Mutating an antibody Fv against chorismate mutase

The target was a chorismate mutase from Alphaproteobacteria, an enzyme that converts chorismate to prephenate. The site comprised a loop and neighbouring helical surfaces, with a mix of nonpolar, polar and charged side chains.

Target sequence: MTSYKPAQDCNSMAELRLEIDAIDMALVDLLARRAGYIDRAVDLKPTEGLPARIPARVNEVLANVSKRAAESGLDPQLAETLWTELIEWSIQRESDTLGG

Starting Fv: VH: EVQLQQSGPELVKPGASVKISCKASGYIFTYDNIHWVKQSHGKSLEWVGYTDRVTRHKGYNQKFKSKATLTLDNSSRTAYMELRSLTSEDSAVYYCVRGVDDSDYPNYFYWGQGTTLTVSS VL: DIKMTQSPSSMYASLGERVTITCKASQGIYDYLSWFQQKPGKSPKTLIYRASNLADGVPSRFSGSGSGQDYSLTISSLEYEDMGIYYCLQSLTDTATFGAGTKLELK

The predicted pose of the binder on its target:
Amino acid sequence: MTSYKPAQDCNSMAELRLEIDAIDMALVDLLARRAGYIDRAVDLKPTEGLPARIPARVNEVLANVSKRAAESGLDPQLAETLWTELIEWSIQRESDTLGG
Amino acid sequence: EVQLQQSGPELVKPGASVKISCKASGYIFTYDNIHWVKQSHGKSLEWVGYTDRVTRHKGYNQKFKSKATLTLDNSSRTAYMELRSLTSEDSAVYYCVRGVDDSDYPNYFYWGQGTTLTVSS
Amino acid sequence: DIKMTQSPSSMYASLGERVTITCKASQGIYDYLSWFQQKPGKSPKTLIYRASNLADGVPSRFSGSGSGQDYSLTISSLEYEDMGIYYCLQSLTDTATFGAGTKLELK
């Protein structure tokens, strides 16, 4: 199990930075896993006749992450900014392979 | 209550440009796409293009790609469609249409009242 | 582009009649289909969203059905106020497309 020292228990910037660095590594690992699913979508979408971009789905994903951010105490605007970049990167990666 | 208010009728000369506006009032959409639709007199509906209000991505019907430019001003909650190099074939009613994509109304469309454009020499 | 073939192009129907209008997509569209009603001189009004959900304020005699490539709008018992033109729209892709429309007239 990954366990992080609570922020209020960090008694120096050096301790705090260790926790932030550890979280950043976990975030990168999750993003790499997410990218693996995007690569799998390249294989699956043609078999189902799906385009790289589905306009309603883009907004559905943004709405879902924004809602989860609000529930978790993260600024929904930050989640929207981050996922806009992730979604557009993912669509571009799919489009480079799918031609479209 | 959601309302889409489009700018008023336009009478313009051939070769000019026009910019049609569409302002949302009432409820603020969190995630939506702003579509534009053309209807020539007595004809069916023709999709022109859309803008994703959040990502700013734009899609155009290829027929209109050299004719229309879609822009947004989020601070005023207003979408714009500019039509350039006008001819009599551009005379039509133009609708803005907001496609809402939230959990209560997935892919729900709200229509503006339409803007009549007349191109006449 | 996904072609939407709407049928019939026009029809006459009697009050109280069950009316069915169809749209066929050139590929599966995963229920990203809307139905609109347009009365003369008015802007279109949403009847059905995501293939089968009734829009707010639309009478329950309207229903949407279908999946994949084949979708239908049904009016269970036609009323005078239902005269007008009906359109389907696919919005799966970022080049959305309308059906050509169905004009519904009183017989």

Nothing was measured: all structures and outcomes here are computed predictions. Antibody residues carry H: for the heavy chain or L: for the light chain, and unprefixed residues belong to the target. Numbering runs sequentially along each chain, without an antibody numbering scheme. Each step was made from, and compared with, the best design so far, called the reference.

The first step combined H:Y31L, H:Y50S, H:D101N and L:D94Y. H:Tyr31 had lain against Asn59, Leu62, Ala63, Ser66 and Glu80, hydrogen bonding to the last two. H:Tyr50 had rested on Pro55, H:Asp101 on Ala56 and Asn59, and L:Asp94 on Arg53 and Pro55. The model suggested that these mutations left affinity far lower than before. The variant could not be placed reliably, so its contacts were unknown. Leucine cannot make tyrosine's hydrogen bonds and serine offers proline little surface, but no single mutation could be blamed.

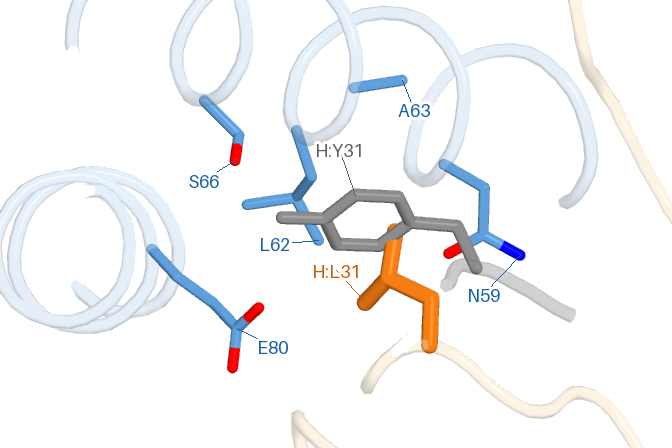
H:Y31L beside Asn59, Leu62, Ala63, Ser66 and Glu80, with the old side chain gray, the new one orange and the target's residues blue. Here and below, any dashes link polar atoms that lie close in one sampled model; the text counts only contacts that most of the models share.

Next came L:Y30K and L:D94Q. L:Tyr30 had packed against Glu48 and Leu50 and hydrogen bonded to the Glu48 backbone, while L:Asp94 had met Arg53 and Pro55. With both in place, the binder was predicted to bind much more loosely, and its position was uncertain. A flexible lysine may have replaced a flat ring poorly, even near a glutamate, and glutamine removed a negative charge beside Arg53.

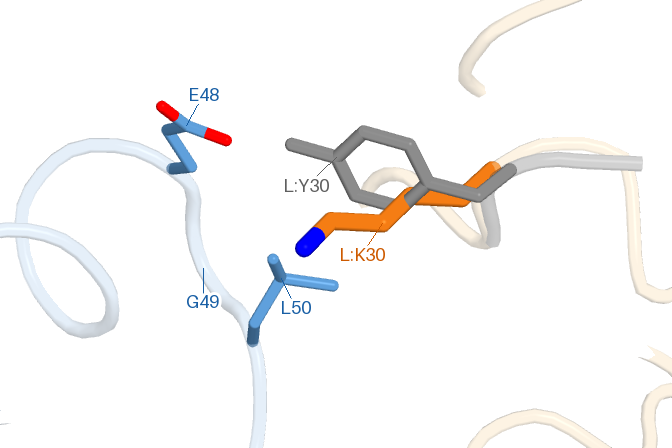
L:Y30K with Glu48, Gly49 and Leu50.

The third step paired H:D52S with L:L92Q. H:Asp52 had only grazed Val58 and Asn59, whereas L:Leu92 had packed against Pro51 and Ile54. The computed binding call was a large loss. No dependable complex emerged. Setting a polar amide against two nonpolar side chains was a plausible cause, although the serine may also have mattered.

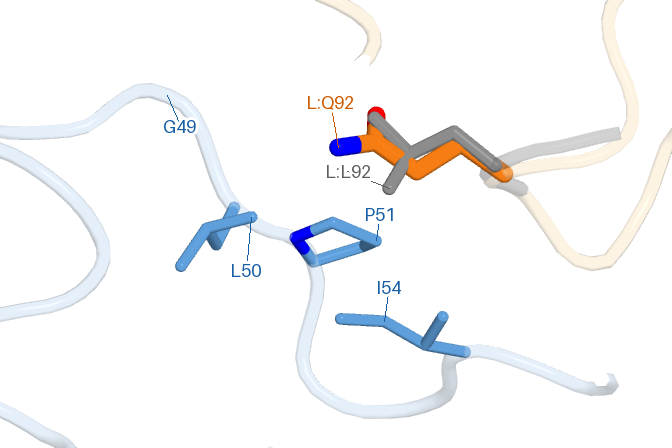
L:L92Q with Gly49, Leu50, Pro51 and Ile54.

The fourth step made H:Y50D, H:D52L, H:V54T and H:D101N. The original residues had touched, respectively, Pro55, the edges of Val58 and Asn59, Leu62 and Glu80, and Ala56 and Asn59. The resulting complex was predicted to be far looser than with the reference, and its geometry was unresolved. Aspartate beside Pro55 and threonine beside Leu62 both brought polarity to nonpolar contacts, which may have been costly.

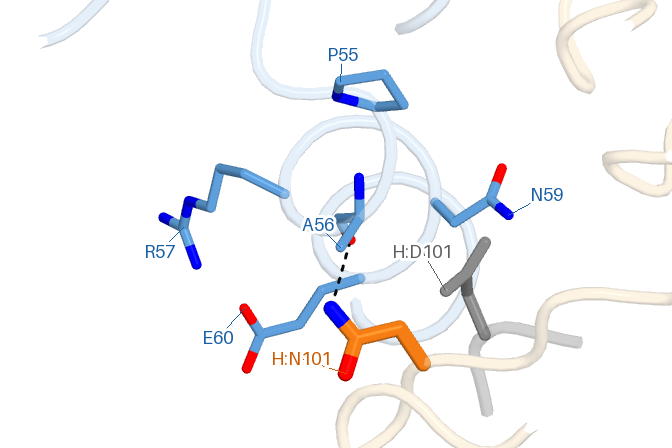
H:D101N with Pro55, Ala56, Arg57, Asn59 and Glu60.

The fifth step tried H:Y31N and H:D52Y, replacing the tyrosine that reached from Asn59 to Glu80 and the aspartate that brushed Val58 and Asn59. Introducing them was expected to lower binding sharply. The model found no trustworthy arrangement. Asparagine may have been too short to span the tyrosine's patch, or the new ring at H:52 too bulky.

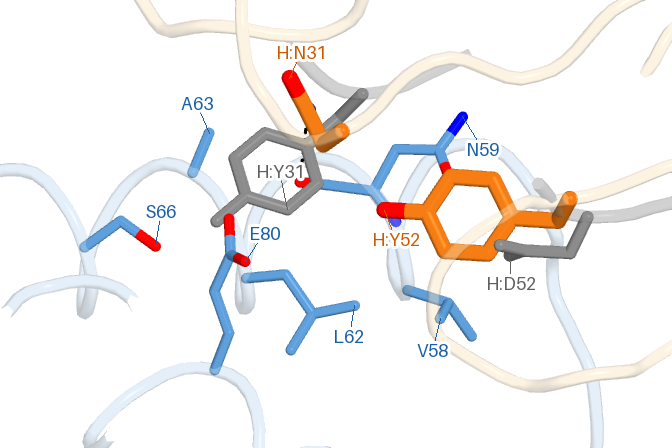
H:Y31N and H:D52Y with Val58, Asn59, Leu62, Ala63, Ser66 and Glu80.

The sixth step brought together H:Y31F, H:H57F, L:L92Y and L:D94A. H:Tyr31 had hydrogen bonded to Ser66 and Glu80, and H:His57 had both packed against and hydrogen bonded to Arg53. L:Leu92 had covered Pro51 and Ile54, and L:Asp94 had touched Arg53 and Pro55. These mutations severely compromised predicted affinity, leaving no reliable contacts to inspect. Each phenylalanine kept a ring but gave up hydrogen bonding, a possible cost that could not be separated from the light-chain changes.

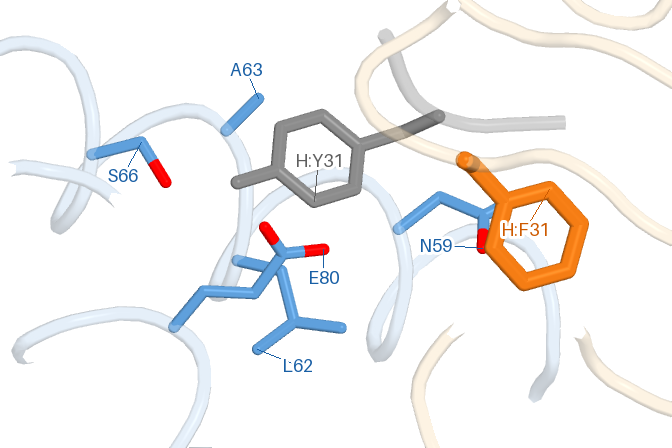
H:Y31F with Asn59, Leu62, Ala63, Ser66 and Glu80.

The seventh step introduced H:H57Y and H:S103G. The histidine had been a partner of Arg53, and the serine had no lasting target contact. The model suggested that affinity stayed about where it was, and the reference was kept. H:Tyr57 still packed against Arg53 without the hydrogen bond, and H:Gly103 made no stable contact. That bond therefore appeared dispensable, at least with a tyrosine ring against the arginine.

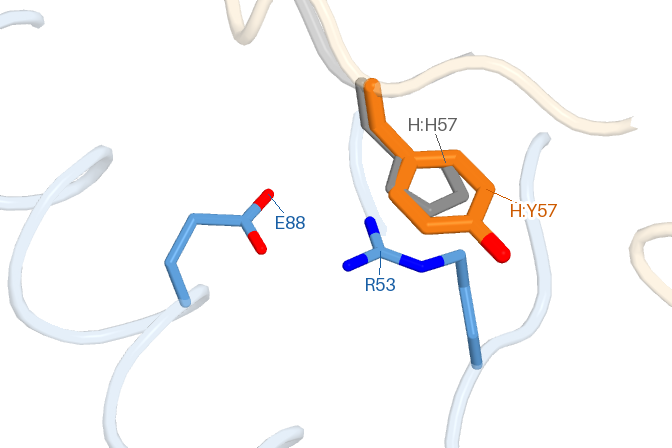
H:H57Y with Arg53 and Glu88.

In the eighth step, L:Y32S and L:L92I altered two residues that shared Ile54, the tyrosine also touching Ala56 and the leucine Pro51. With this pair, the binder was predicted to hold the target far more loosely. Where it sat was unclear. Serine removed most of the tyrosine's surface and isoleucine branches nearer the backbone than leucine, so Ile54 may have lost cover from both.

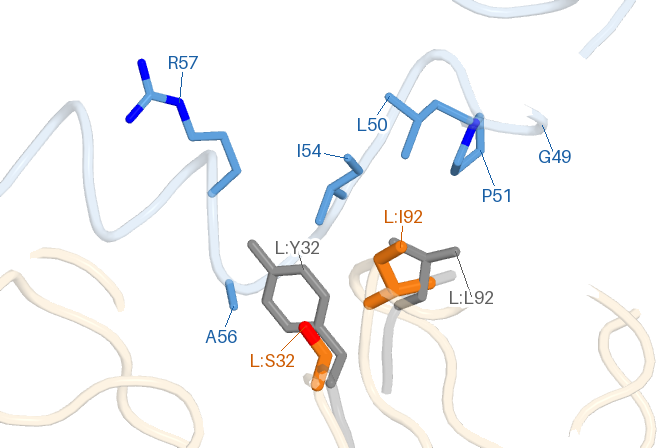
L:L92I and L:Y32S with Gly49, Leu50, Pro51, Ile54, Ala56 and Arg57.

The ninth step made H:D101I and H:N107V. The aspartate had rested on Ala56 and Asn59, and the asparagine had just reached Ala56. The computed binding call was essentially no change, so neither was adopted. H:Ile101 kept both contacts and added Glu60, while H:Val107 packed against Ala56. Nonpolar side chains seemed acceptable here, but additional contacts did not guarantee a gain.

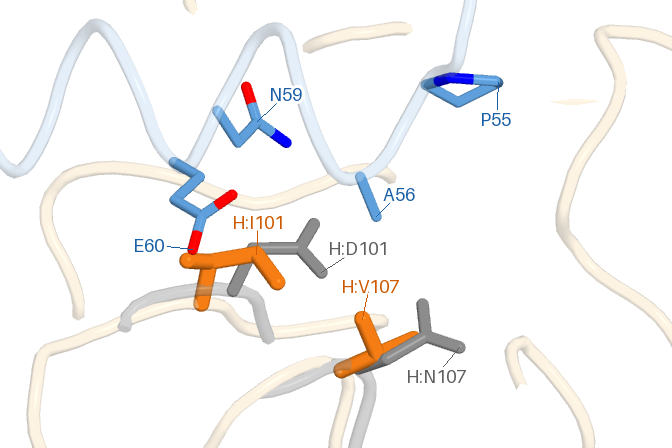
H:D101I and H:N107V with Pro55, Ala56, Asn59 and Glu60.

The tenth step combined H:T55S, L:Y32E, L:S91A and L:T93Y. H:Thr55 had touched Thr84, L:Tyr32 had covered Ile54 and Ala56, L:Ser91 had skimmed Pro55, and L:Thr93 had met Pro51. The modelled complex was likely much looser than with the reference, and had no well-defined orientation. A charged glutamate facing Ile54 and Ala56 was one suspect, consistent with the earlier serine variant, though neither isolated that position.

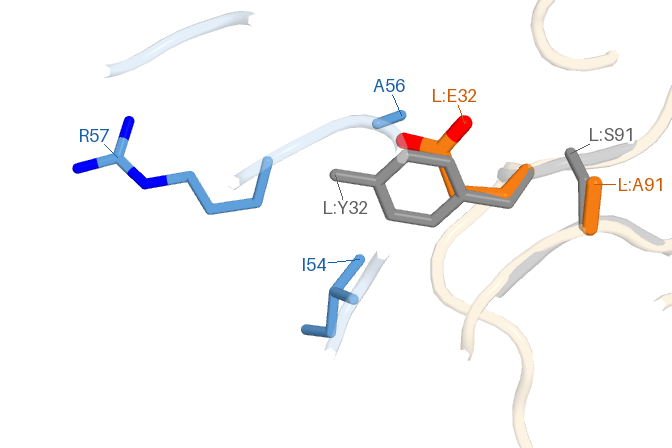
L:Y32E and L:S91A with Ile54, Ala56 and Arg57.

The eleventh step paired H:Y31M with L:T93V, changing the tyrosine on the patch around Leu62 and the threonine on Pro51. Introducing them was predicted to lower binding. L:Val93 still met Pro51, but H:Met31 had no persistent target contact, and H:Val54 lost touch with Glu80. This pointed toward the methionine, which had neither a ring nor a good hydrogen-bond donor for Glu80.

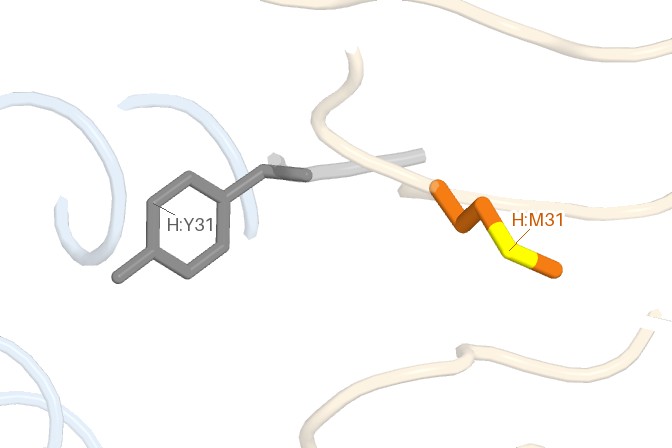
Close-up of H:Y31M.

The twelfth step tried H:H57E and H:D101M, at the histidine against Arg53 and the aspartate against Ala56 and Asn59. These mutations greatly compromised predicted affinity, and no credible placement was found. Glutamate might have been expected to pair with Arg53, but perhaps ring packing mattered more. Methionine may also have fitted less well than the branched isoleucine.

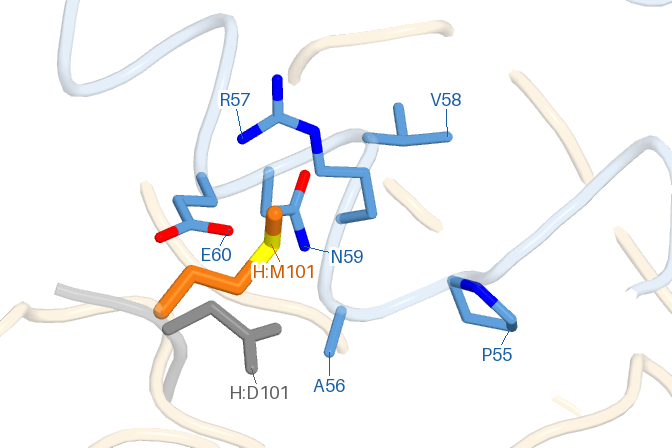
H:D101M with Pro55, Ala56, Arg57, Val58, Asn59 and Glu60.

The thirteenth step joined H:D101I to L:Y30H. The aspartate had touched Ala56 and Asn59, and the tyrosine Glu48 and Leu50. The model suggested that affinity was higher than before, and this variant became the reference. H:Ile101 again added Glu60, while L:His30 preserved the packing and the hydrogen bond to the Glu48 backbone. Removing an acid near Glu60 may have helped, and histidine, unlike lysine, retained a ring. Since H:D101I had brought no gain alongside H:N107V, the contacts did not settle which mutation was responsible.

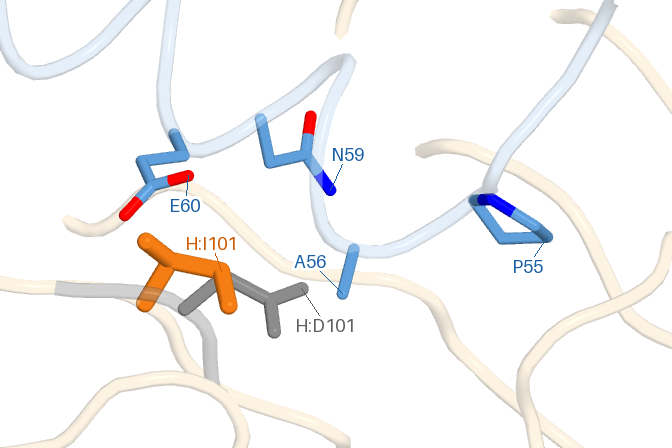
H:D101I with Pro55, Ala56, Asn59 and Glu60.

On that reference, the fourteenth step added H:Y31H, H:D52N, H:G99S and H:Y105K. H:Tyr31 had spanned Asn59, Leu62, Ala63, Ser66 and Glu80, H:Asp52 had brushed Val58 and Asn59, and the other two had no consistent contacts. With these changes, the binder was predicted to bind more tightly, and all four were carried forward. H:His31 gave up Ser66 but packed against Asn59, Leu62 and Ala63 and hydrogen bonded to Glu80. H:Asn52 formed a hydrogen bond to Asn59, and L:Asp94 regained packing against Arg53. H:Ser99 and H:Lys105 made no lasting contact. Among the replacements tried at H:31, only histidine combined a ring with a donor, which may explain its fit. The new bond to Asn59 probably helped too, but the credit remained shared.

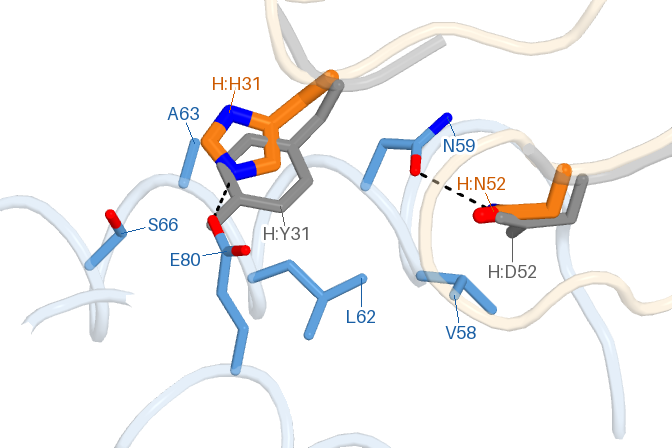
H:Y31H and H:D52N with Val58, Asn59, Leu62, Ala63, Ser66 and Glu80.

The fifteenth step made H:D32Y, H:N33P, L:S91D and L:L92I. H:Asp32 had formed a backbone hydrogen bond with Asn59, and H:Asn33 had hydrogen bonded to Asn59 and the Pro55 backbone. L:Ser91 had skimmed Pro55, and L:Leu92 had covered Pro51 and Ile54. The computed binding call was a large loss, so the reference stood. H:Tyr32 made no stable contact, H:Pro33 merely packed against Asn59, L:Asp91 grazed Pro55 and Ala56, and L:Ile92 lost Ile54. Although H:Ile101 gained Ala63, H:His31 lost its packing on Asn59, Leu62 and Ala63. Proline cannot donate hydrogen bonds and restricts the backbone, so it may have displaced this heavy-chain loop.

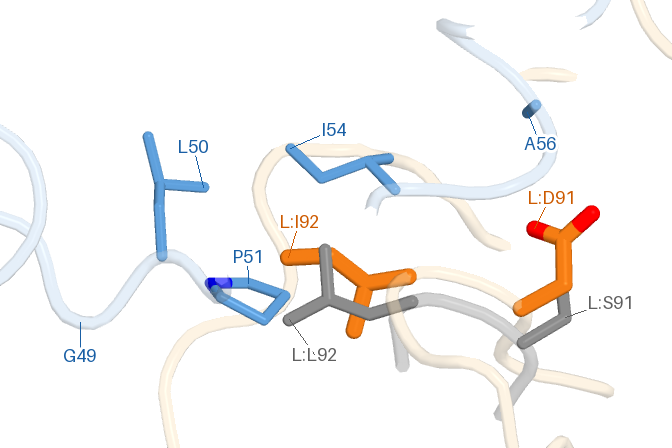
L:L92I and L:S91D with Gly49, Leu50, Pro51, Ile54 and Ala56.

The best design was that of the fourteenth step, carrying H:Y31H, H:D52N, H:G99S, H:D101I, H:Y105K and L:Y30H. It had a confidently modelled interface and was predicted to bind far better than the starting Fv.

Final Fv: VH: EVQLQQSGPELVKPGASVKISCKASGYIFTHDNIHWVKQSHGKSLEWVGYTNRVTRHKGYNQKFKSKATLTLDNSSRTAYMELRSLTSEDSAVYYCVRSVIDSDKPNYFYWGQGTTLTVSS VL: DIKMTQSPSSMYASLGERVTITCKASQGIHDYLSWFQQKPGKSPKTLIYRASNLADGVPSRFSGSGSGQDYSLTISSLEYEDMGIYYCLQSLTDTATFGAGTKLELK

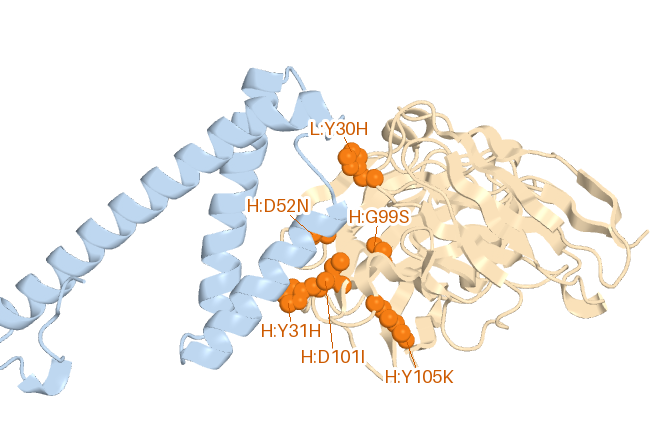
The final complex, with the target pale blue, the binder pale orange and the side chains that differ from the start as orange spheres.

Because mutations always came in groups, the preferences at individual positions remain inferences. On the helices, the predictions favored a ring with a hydrogen-bond donor at H:31, covering Leu62 and Ala63 and reaching Glu80. They favored hydrogen bonds to Asn59 through the backbone at H:32 and asparagines at H:33 and H:52, with isoleucine at H:101 against Ala56 and Glu60. Nonpolar contacts stayed covered, with H:Tyr50 on Pro55 and H:Val54 on Leu62.

Along the target's loop, the predictions favored a hydrogen-bonding ring at L:30 for Glu48 and Leu50, L:Tyr32 and L:Leu92 around Ile54, and histidine or tyrosine at H:57 together with L:Asp94 beside Arg53. They disfavored variants that replaced interface rings with small, flexible or charged side chains, put polar groups against the nonpolar patches, or dismantled the hydrogen bonds around Asn59.